# A minibinder for the PCI domain of COP9 signalosome subunit 4

Target, the PCI domain of *Caenorhabditis elegans* COP9 signalosome complex subunit 4: EAAQRYYELSATEQLPNSDKLTALGKAIVCVLLAKPGPQRSRLLTLIFKDERAPKCASFELIAKMYLTKVIHKDELEEFEHQLQDHQKADEHGESILKGVIQEHNITAISQLYINISFKTLGQLLGVDTEAAESMAGEMISSERLHGYIDQTNGILHFEDSNP

Starting binder, 78 residues: SEEERRRDAEAAAAYEKLQQAESVEEIDAELERYLAGVPREEYEPRIHTLMWSIAAIGGPNARKIGHRVQDFLAEKLQ

Modelled complex:
Amino acid sequence: EAAQRYYELSATEQLPNSDKLTALGKAIVCVLLAKPGPQRSRLLTLIFKDERAPKCASFELIAKMYLTKVIHKDELEEFEHQLQDHQKADEHGESILKGVIQEHNITAISQLYINISFKTLGQLLGVDTEAAESMAGEMISSERLHGYIDQTNGILHFEDSNP
Amino acid sequence: SEEERRRDAEAAAAYEKLQQAESVEEIDAELERYLAGVPREEYEPRIHTLMWSIAAIGGPNARKIGHRVQDFLAEKLQ
Repeated sequence: EAAQRYYELSATEQLPNSDKLTALGKAIVCVLLAKPGPQRSRLLTLIFKDERAPKCASFELIAKMYLTKVIHKDELEEFEHQLQDHQKADEHGESILKGVIQEHNITAISQLYINISFKTLGQLLGVDTEAAESMAGEMISSERLHGYIDQTNGILHFEDSNP
Repeated sequence: SEEERRRDAEAAAAYEKLQQAESVEEIDAELERYLAGVPREEYEPRIHTLMWSIAAIGGPNARKIGHRVQDFLAEKLQ
């Protein structure tokens, strides 16, 4: 919702161009931190296709989110420098952005991998094996990820949905 | 981290060549070169560095190449 308001403000003709770009940049930050869903997808599309967006520092991240491409650790670190303190962590001190990007990266690799062990997935995400399994399990149970878990072998299968 | 960057660059270069491949034989040849000099116990992590690079770069053949890379690893570890 905040992202929608900043995007609308960025289009307001009454503002100087520098203020419009600032509002667009704030909309990008809000979208990147938002829960996946129809509204986020719509705003991602609007922002990705906006001719002013490449002028914003965060455009590369929006592009990868829209195109479902893996976001590397150092790209994430560069973006975190732009966040306000309340945007960096939830009420428990956990990185909001880190969690969003980890789920995004699982979705991105699900399009290419046949399967992956949780040991390997954890190493790639920068979390321990148990955290990787928990995250994938939650995504599957909430239908945010198509696949199944082979607990005996510790393997995440992405099925044949994308042959 | 410096080693990580070197590994990432090697993976990106390998994927660039894989995108130009016109047959499974050419894909396999590049994968053999990518793993050349790599100890057997390191094949799996090096292949996953490549898979991560494929997922980050994308392209029209990314899925086909990614599936072949995984099959290649399974065959190599046979």

The target site combined hydrophobic side chains (Val70, Ile109, Leu112, Tyr113, Leu124) with backbone groups available for hydrogen bonding. The binder's helix 3 lay across this surface, while its helix 4 followed target residues Gln111 to Asn115.

All structures were predicted, and all binding changes came from a computational model's assessment of them rather than from measurement. Each design was built on, and compared with, the best so far, called the reference.

## Helix 3 and the hydrophobic patch

Owing to E2P and W52M, the modelled complex strengthened, and this design became the reference. Binder position 2, in helix 1, had no lasting contact before or after. In helix 3, Trp52 had lain against target Val70, His72, Asn105, Ile109 and Leu124. Met52 kept only the aliphatic partners, and binder Ala56 lost target Val70. A flexible chain may fit this patch better than a rigid indole, although the replacements were not separated.

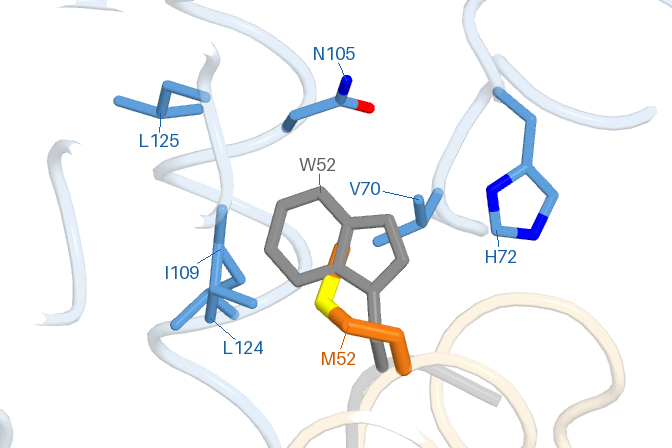
W52M beside target Val70, Ile109 and Leu124, with the old side chain gray, the new one orange and target residues blue. Only one of the repeated predictions is pictured each time, with dashes for its possible hydrogen bonds; some don't hold up in repeat predictions, and the text doesn't count them.

With I54R and A55L in helix 3, predicted affinity fell sharply. Binder Ile54 had rested on target Leu112, while Ala55 had touched target Val70 and shared a backbone hydrogen bond with it. The variant could not be placed reliably. Backbones that close probably left little room for leucine, and arginine brought charge to a hydrophobic contact.

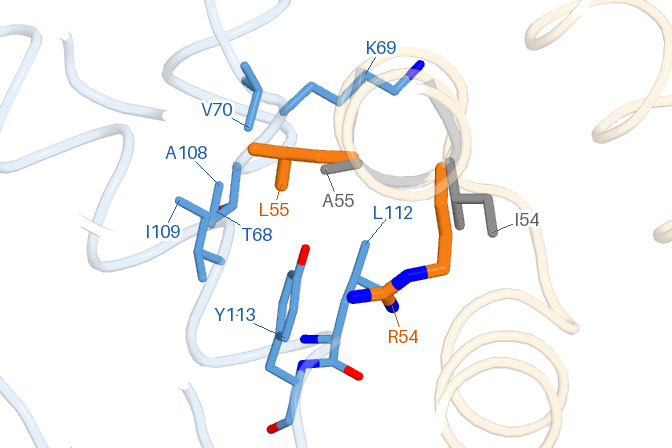
A55L and I54R laid onto the earlier pose, near target Val70, Ile109 and Leu112.

By the model's reckoning, the M52E and Q70S variant was a far weaker binder than the reference. Its binding position was uncertain, so only the old contacts offered clues. Glutamate put a charge where binder Met52 had met hydrocarbon. In helix 4, Gln70 had touched target Tyr113 and hydrogen-bonded to the backbone of Ile114, which serine was perhaps too short to reach.

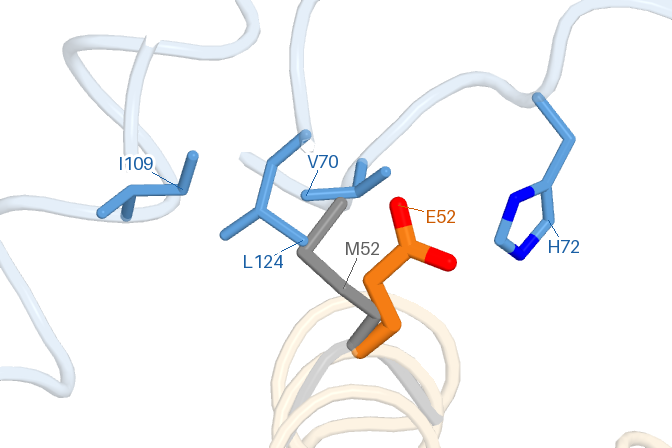
M52E laid onto the earlier pose, near target Val70, Ile109 and Leu124.

## Both helices along target Gln111 to Asn115

Per the model, R63F and Q70M greatly impaired recognition of the target. In helix 4, Arg63 had formed a hydrogen bond to the backbone of target Gln111 and a salt bridge with Asp160. Neither new side chain held a steady contact, the binder shifted, and its Met51 left target Leu112. Removing hydrogen-bonding groups at both positions plausibly cost the helix its alignment.

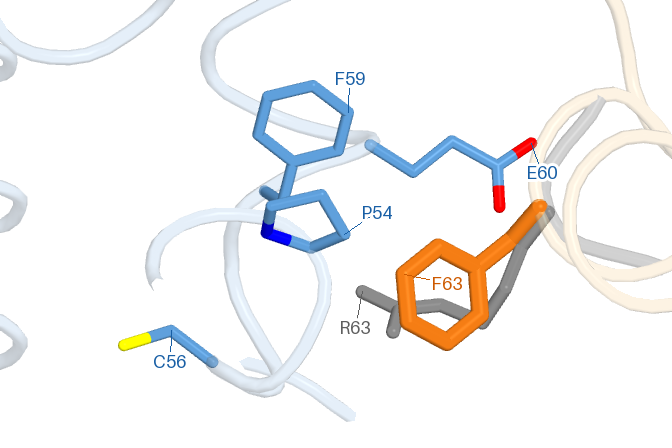
R63F with the old binder laid onto the new pose, near target Pro54, Cys56, Phe59 and Glu60.

Computed binding, given M51V and Q70I, dropped steeply. Binder Met51 had spanned target Leu112 and Tyr113, whereas the shorter valine reached only Tyr113. Binder Ile70 also touched that ring, but its side chain could not hydrogen-bond to the target backbone. Binder His48 lost its hold on Tyr113, and renewed contact between Ala56 and target Val70 evidently did not compensate.

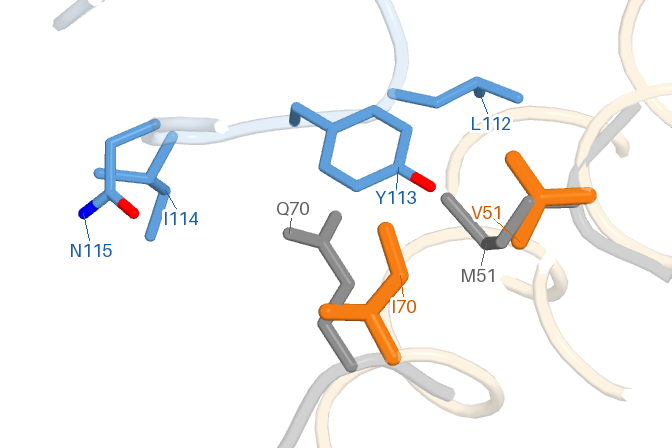
Q70I and M51V beside target Leu112, Tyr113, Ile114 and Asn115.

The combination of A55Y, I57W and H67L was flagged for a large predicted affinity loss. The backbones of binder Ala55 and Ile57 had hydrogen-bonded to target Val70 and Lys69, respectively, and binder His67 had touched target Ile114. No dependable arrangement emerged for the variant. The large rings may have kept the end of helix 3 from approaching closely.

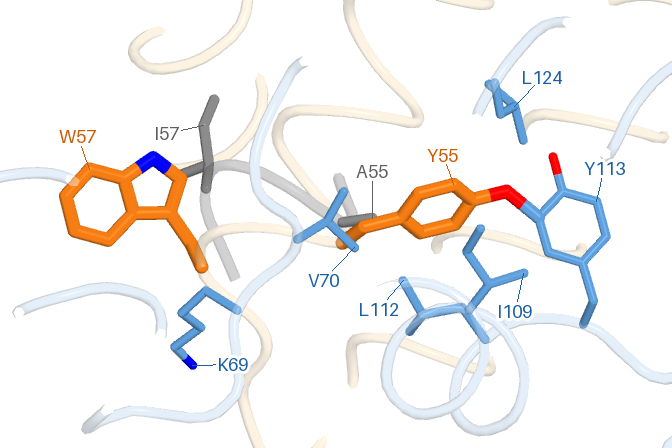
A55Y and I57W near target Lys69, Val70 and Leu112.

With A56L, A62M and R63N, the modelled complex weakened. Binder Leu56 added target Val70 to the His72 contact that alanine had made, while position 62 still only grazed target Leu112. Binder Asn63 touched target Gln111 without arginine's hydrogen bond or salt bridge. Binder His48 also lost target Tyr113, and Met52 lost target Ile109. These losses apparently outweighed the added packing.

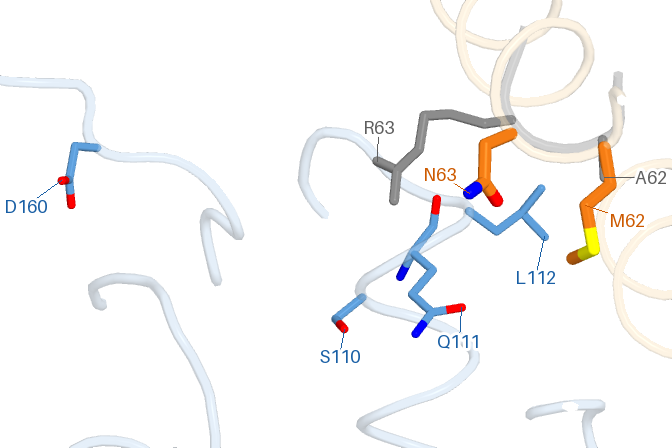
R63N and A62M near target Gln111, Leu112 and Asp160.

## The surface from target His72 to Leu112

When the binder carried S53E and I54M, its predicted affinity rose, and both helix 3 replacements entered the reference. Ser53 had lacked a stable partner, but the longer Glu53 hydrogen-bonded to target His72. Met54 kept isoleucine's contact with target Leu112, against which binder Ala62 now settled too. The new polar bond, the closer packing or both could have supplied the gain.

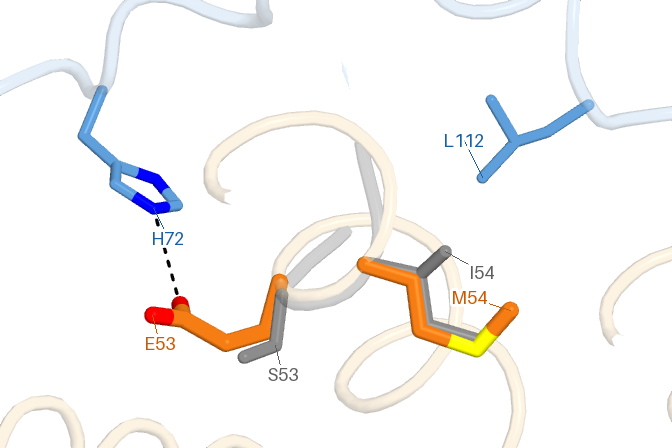
I54M and S53E beside target Leu112 and His72.

The M52Y, A56E and G66F variant was, by the model's estimate, a much weaker binder, and it had no well-defined placement. Previously, binder Met52 had covered the aliphatic patch, Ala56 had touched target His72, and Gly66 in helix 4 had skimmed target Leu112. Added bulk or charge could have disturbed any of these spots.

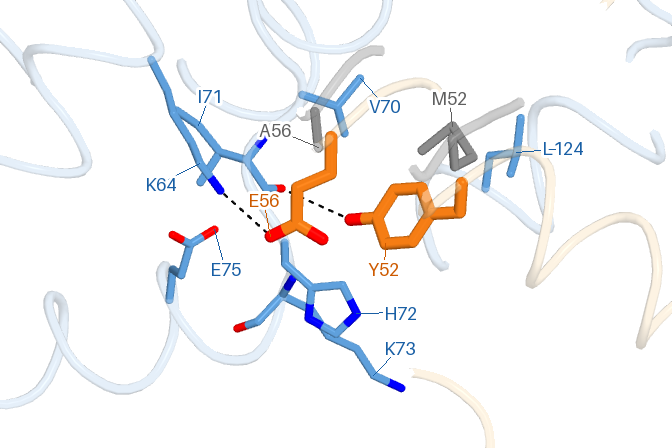
M52Y and A56E near target Val70, His72 and Leu124.

According to the model, M52I, A55G and N61D left recognition about the same, so the reference stood. Binder Ile52 kept target Ile109 and Leu124 but lost Val70. Gly55 gave up alanine's packing on target Val70 and Leu112 while preserving the backbone hydrogen bond. Binder loop position 61 had no steady contact either way, and Met54, Ala56 and Ala62 lost their packing. The contacts did not explain why these losses cost so little.

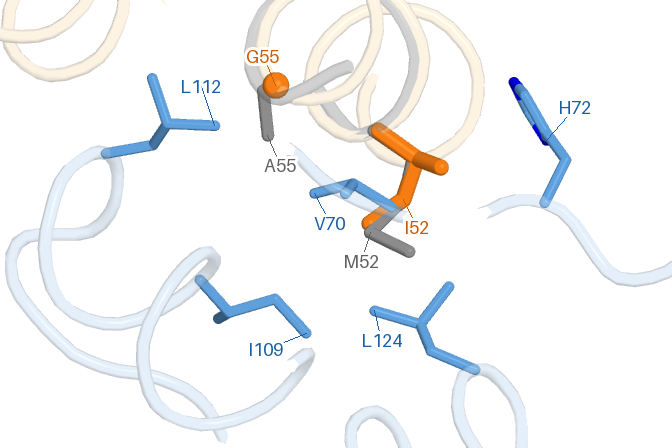
M52I and A55G beside target Val70, Ile109, Leu112 and Leu124.

Given E44A, M52R and A62G, computed binding dropped far below the reference. Binder Arg52 retained only target Leu124, consistent with charge being unwelcome on the aliphatic patch. Gly62 scarcely reached target Leu112, and Ala44 in helix 3 lost a marginal contact with target Thr120. A salt bridge that binder Arg63 had made with target Glu159 also disappeared.

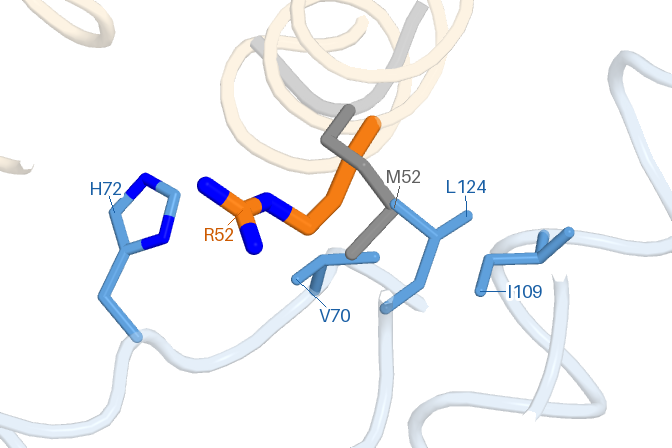
M52R near target Val70, His72, Ile109 and Leu124.

For H48Q and A55Y, the model flagged a large affinity loss and could not settle on a binding position. Binder His48 had hydrogen-bonded to target Tyr113 and leaned against both it and Thr120, packing that glutamine might not reproduce. Every design with a large residue at binder position 55 had now lacked a reliable placement, which suggested crowding beside target Val70.

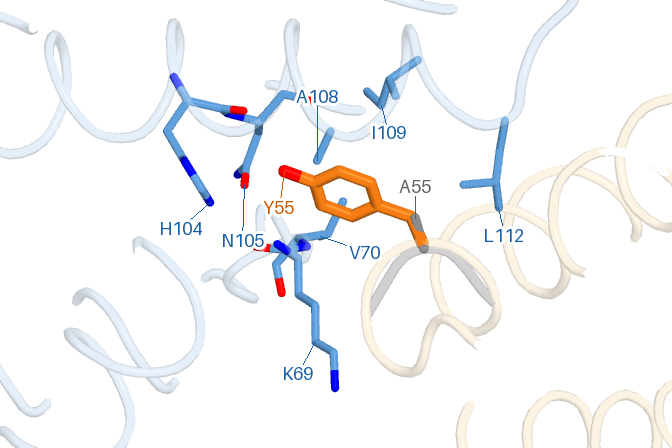
A55Y laid onto the earlier pose, near target Val70, Ala108, Ile109 and Leu112.

## Around target Leu112 and Ile114

As a result of A55G, A62L and D71R, the predicted complex strengthened, and all three were carried forward. Binder Gly55 shed alanine's packing but kept the backbone bond to target Val70. In helix 4, Leu62 offered target Leu112 a larger hydrophobic side chain, and Arg71 lay against target Ile114, which aspartate had only brushed. Binder His67 gained target Tyr113 as Gln70 left it, and Arg63 lost its bond to target Gln111. Better packing along helix 4 was a plausible cause, though no replacement was isolated.

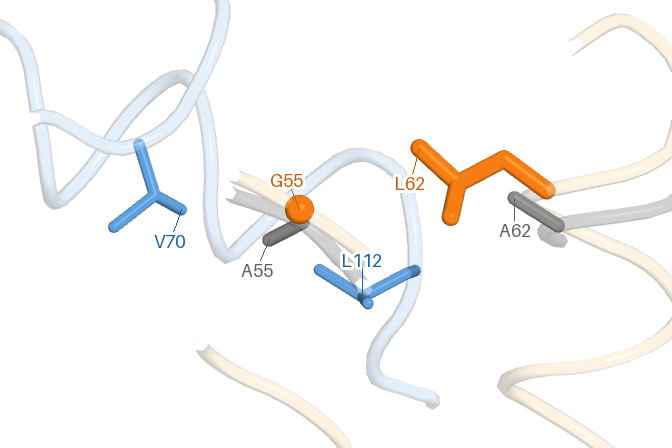
A55G and A62L beside target Val70 and Leu112.

With E53A and M54R in the binder, expected affinity fell a long way. Ala53 could not keep the hydrogen bond to target His72. Arg54 still touched target Leu112 and even bonded to its backbone, but binder Met51, Ala56 and His67 lost target Leu112, Val70 and Tyr113, respectively. The new hydrogen bond apparently did not repay the lost one and the disturbed packing.

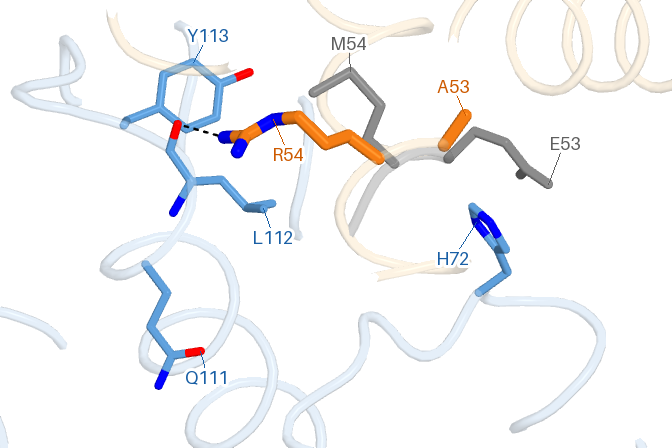
M54R and E53A near target His72, Leu112 and Tyr113.

The model judged the E44K and Q70N variant a far weaker binder. Binder position 44 lost only its glancing contact with target Thr120, although the charge reversal may have mattered. Gln70 had hydrogen-bonded to the backbone of target Ile114 and Asn115, whereas Asn70 merely grazed Tyr113 and Ile114. Asparagine has the same amide on a chain one carbon shorter, so reach seemed important.

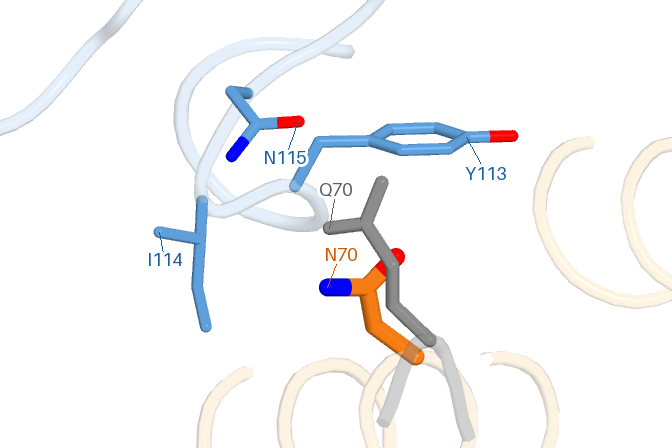
Q70N beside target Tyr113, Ile114 and Asn115.

## The middle of helix 3 and its surroundings

In the model, R7Q and M52I left recognition essentially intact, and the reference was retained. Binder position 7, in helix 1, had no steady partner in either form. Ile52 again held target Ile109 and Leu124 without Val70, and binder Ala56 lost target His72. Aliphatic contact with Ile109 and Leu124 thus appeared sufficient at position 52.

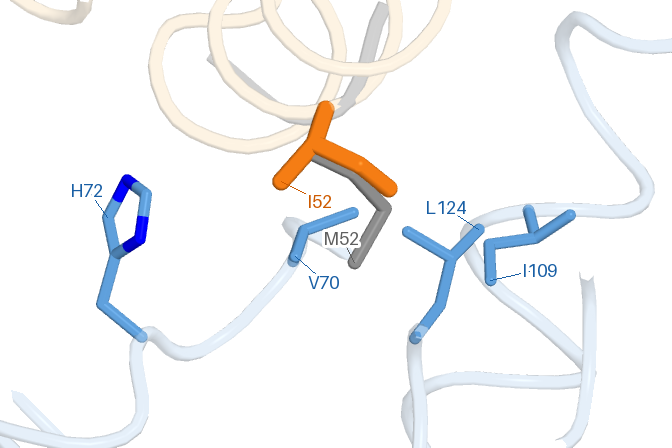
M52I beside target Val70, His72, Ile109 and Leu124.

Predicted binding, given M51T and G58Q, dropped. Binder Thr51 kept methionine's partners, target Leu112 and Tyr113. In the binder loop, Gly58 had hardly reached target Lys69, whereas Gln58 rested against it and hydrogen-bonded to the backbone of target Thr68. Helix 4 gained packing as well. However, binder Met52 lost target Val70, and binder Gln70 lost its bonds to the target backbone, which may have mattered more than the gains.

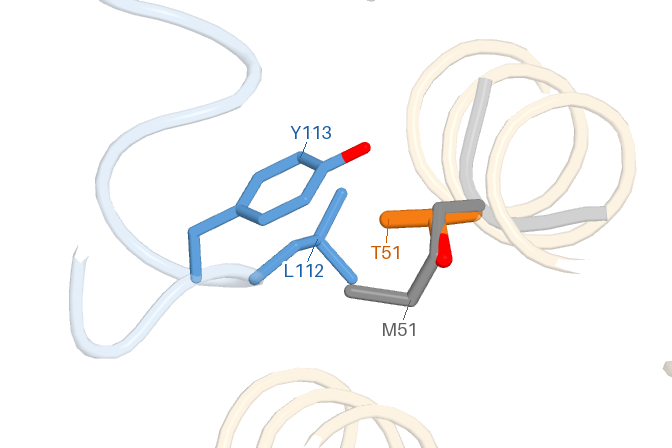
M51T beside target Leu112 and Tyr113.

M52F, L62A and H67R together were flagged for a predicted affinity loss. Binder Phe52 exchanged target Ile109 for His72, and Ala62 all but withdrew from target Leu112. Arg67 kept target Ile114 and traded Tyr113 for a salt bridge with Asp160. Binder Gln70 regained target Tyr113, but Met54 and Ala56 lost target Leu112 and His72, respectively. Thinner hydrophobic coverage probably outweighed the new charge pair.

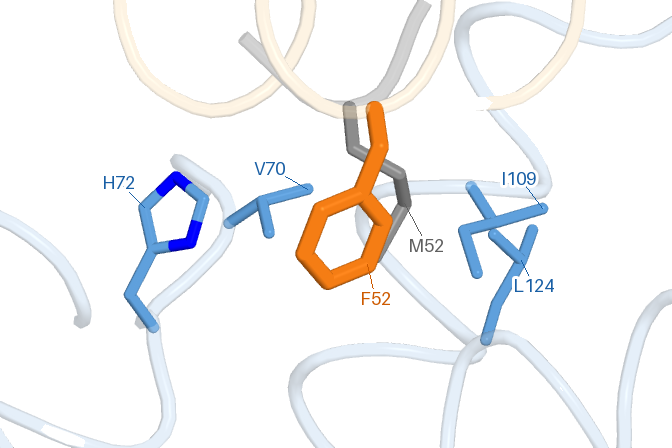
M52F beside target Val70, His72, Ile109 and Leu124.

## The interface as a whole

The best design carried E2P, W52M, S53E, I54M, A55G, A62L and D71R. Its interface was modelled with confidence, and it was predicted to bind far better than the starting binder.

Final binder: SPEERRRDAEAAAAYEKLQQAESVEEIDAELERYLAGVPREEYEPRIHTLMMEMGAIGGPNLRKIGHRVQRFLAEKLQ

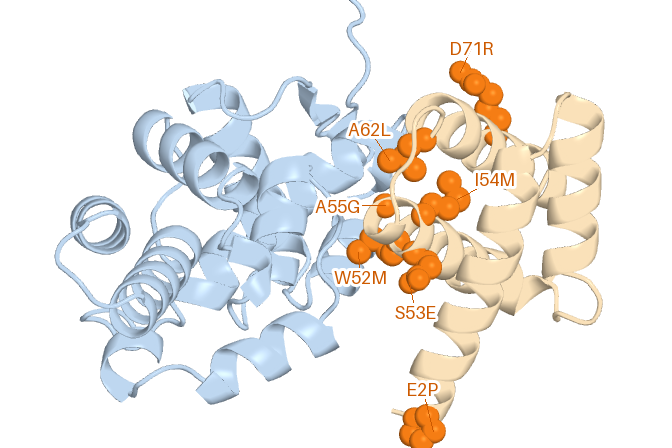
The final complex, with the target pale blue, the binder pale orange and side chains that differ from the start as orange spheres.

Because replacements always came in groups, the preferences at individual positions remained inferences. The predictions favored an aliphatic centre on the binder: methionine or isoleucine at 52 for target Ile109 and Leu124, with Met51, Met54 and Leu62 around target Leu112. They favored glycine or alanine at binder position 55, where the backbone bonded to target Val70.

Around that centre, they favored polar side chains with enough reach: binder His48 to target Tyr113, Glu53 to target His72, and especially Gln70 to the backbone of target Ile114 and Asn115. Every design that replaced Gln70 fared far worse. Binder His67 and Arg71 completed the packing against target Ile114.

The binder changes to avoid, by these predictions, were bulk at 55, charged or aromatic residues at 52, arginine at 54, shorter branched residues at 51, and new contacts gained at the expense of the central packing or the hydrogen bonds of Gln70.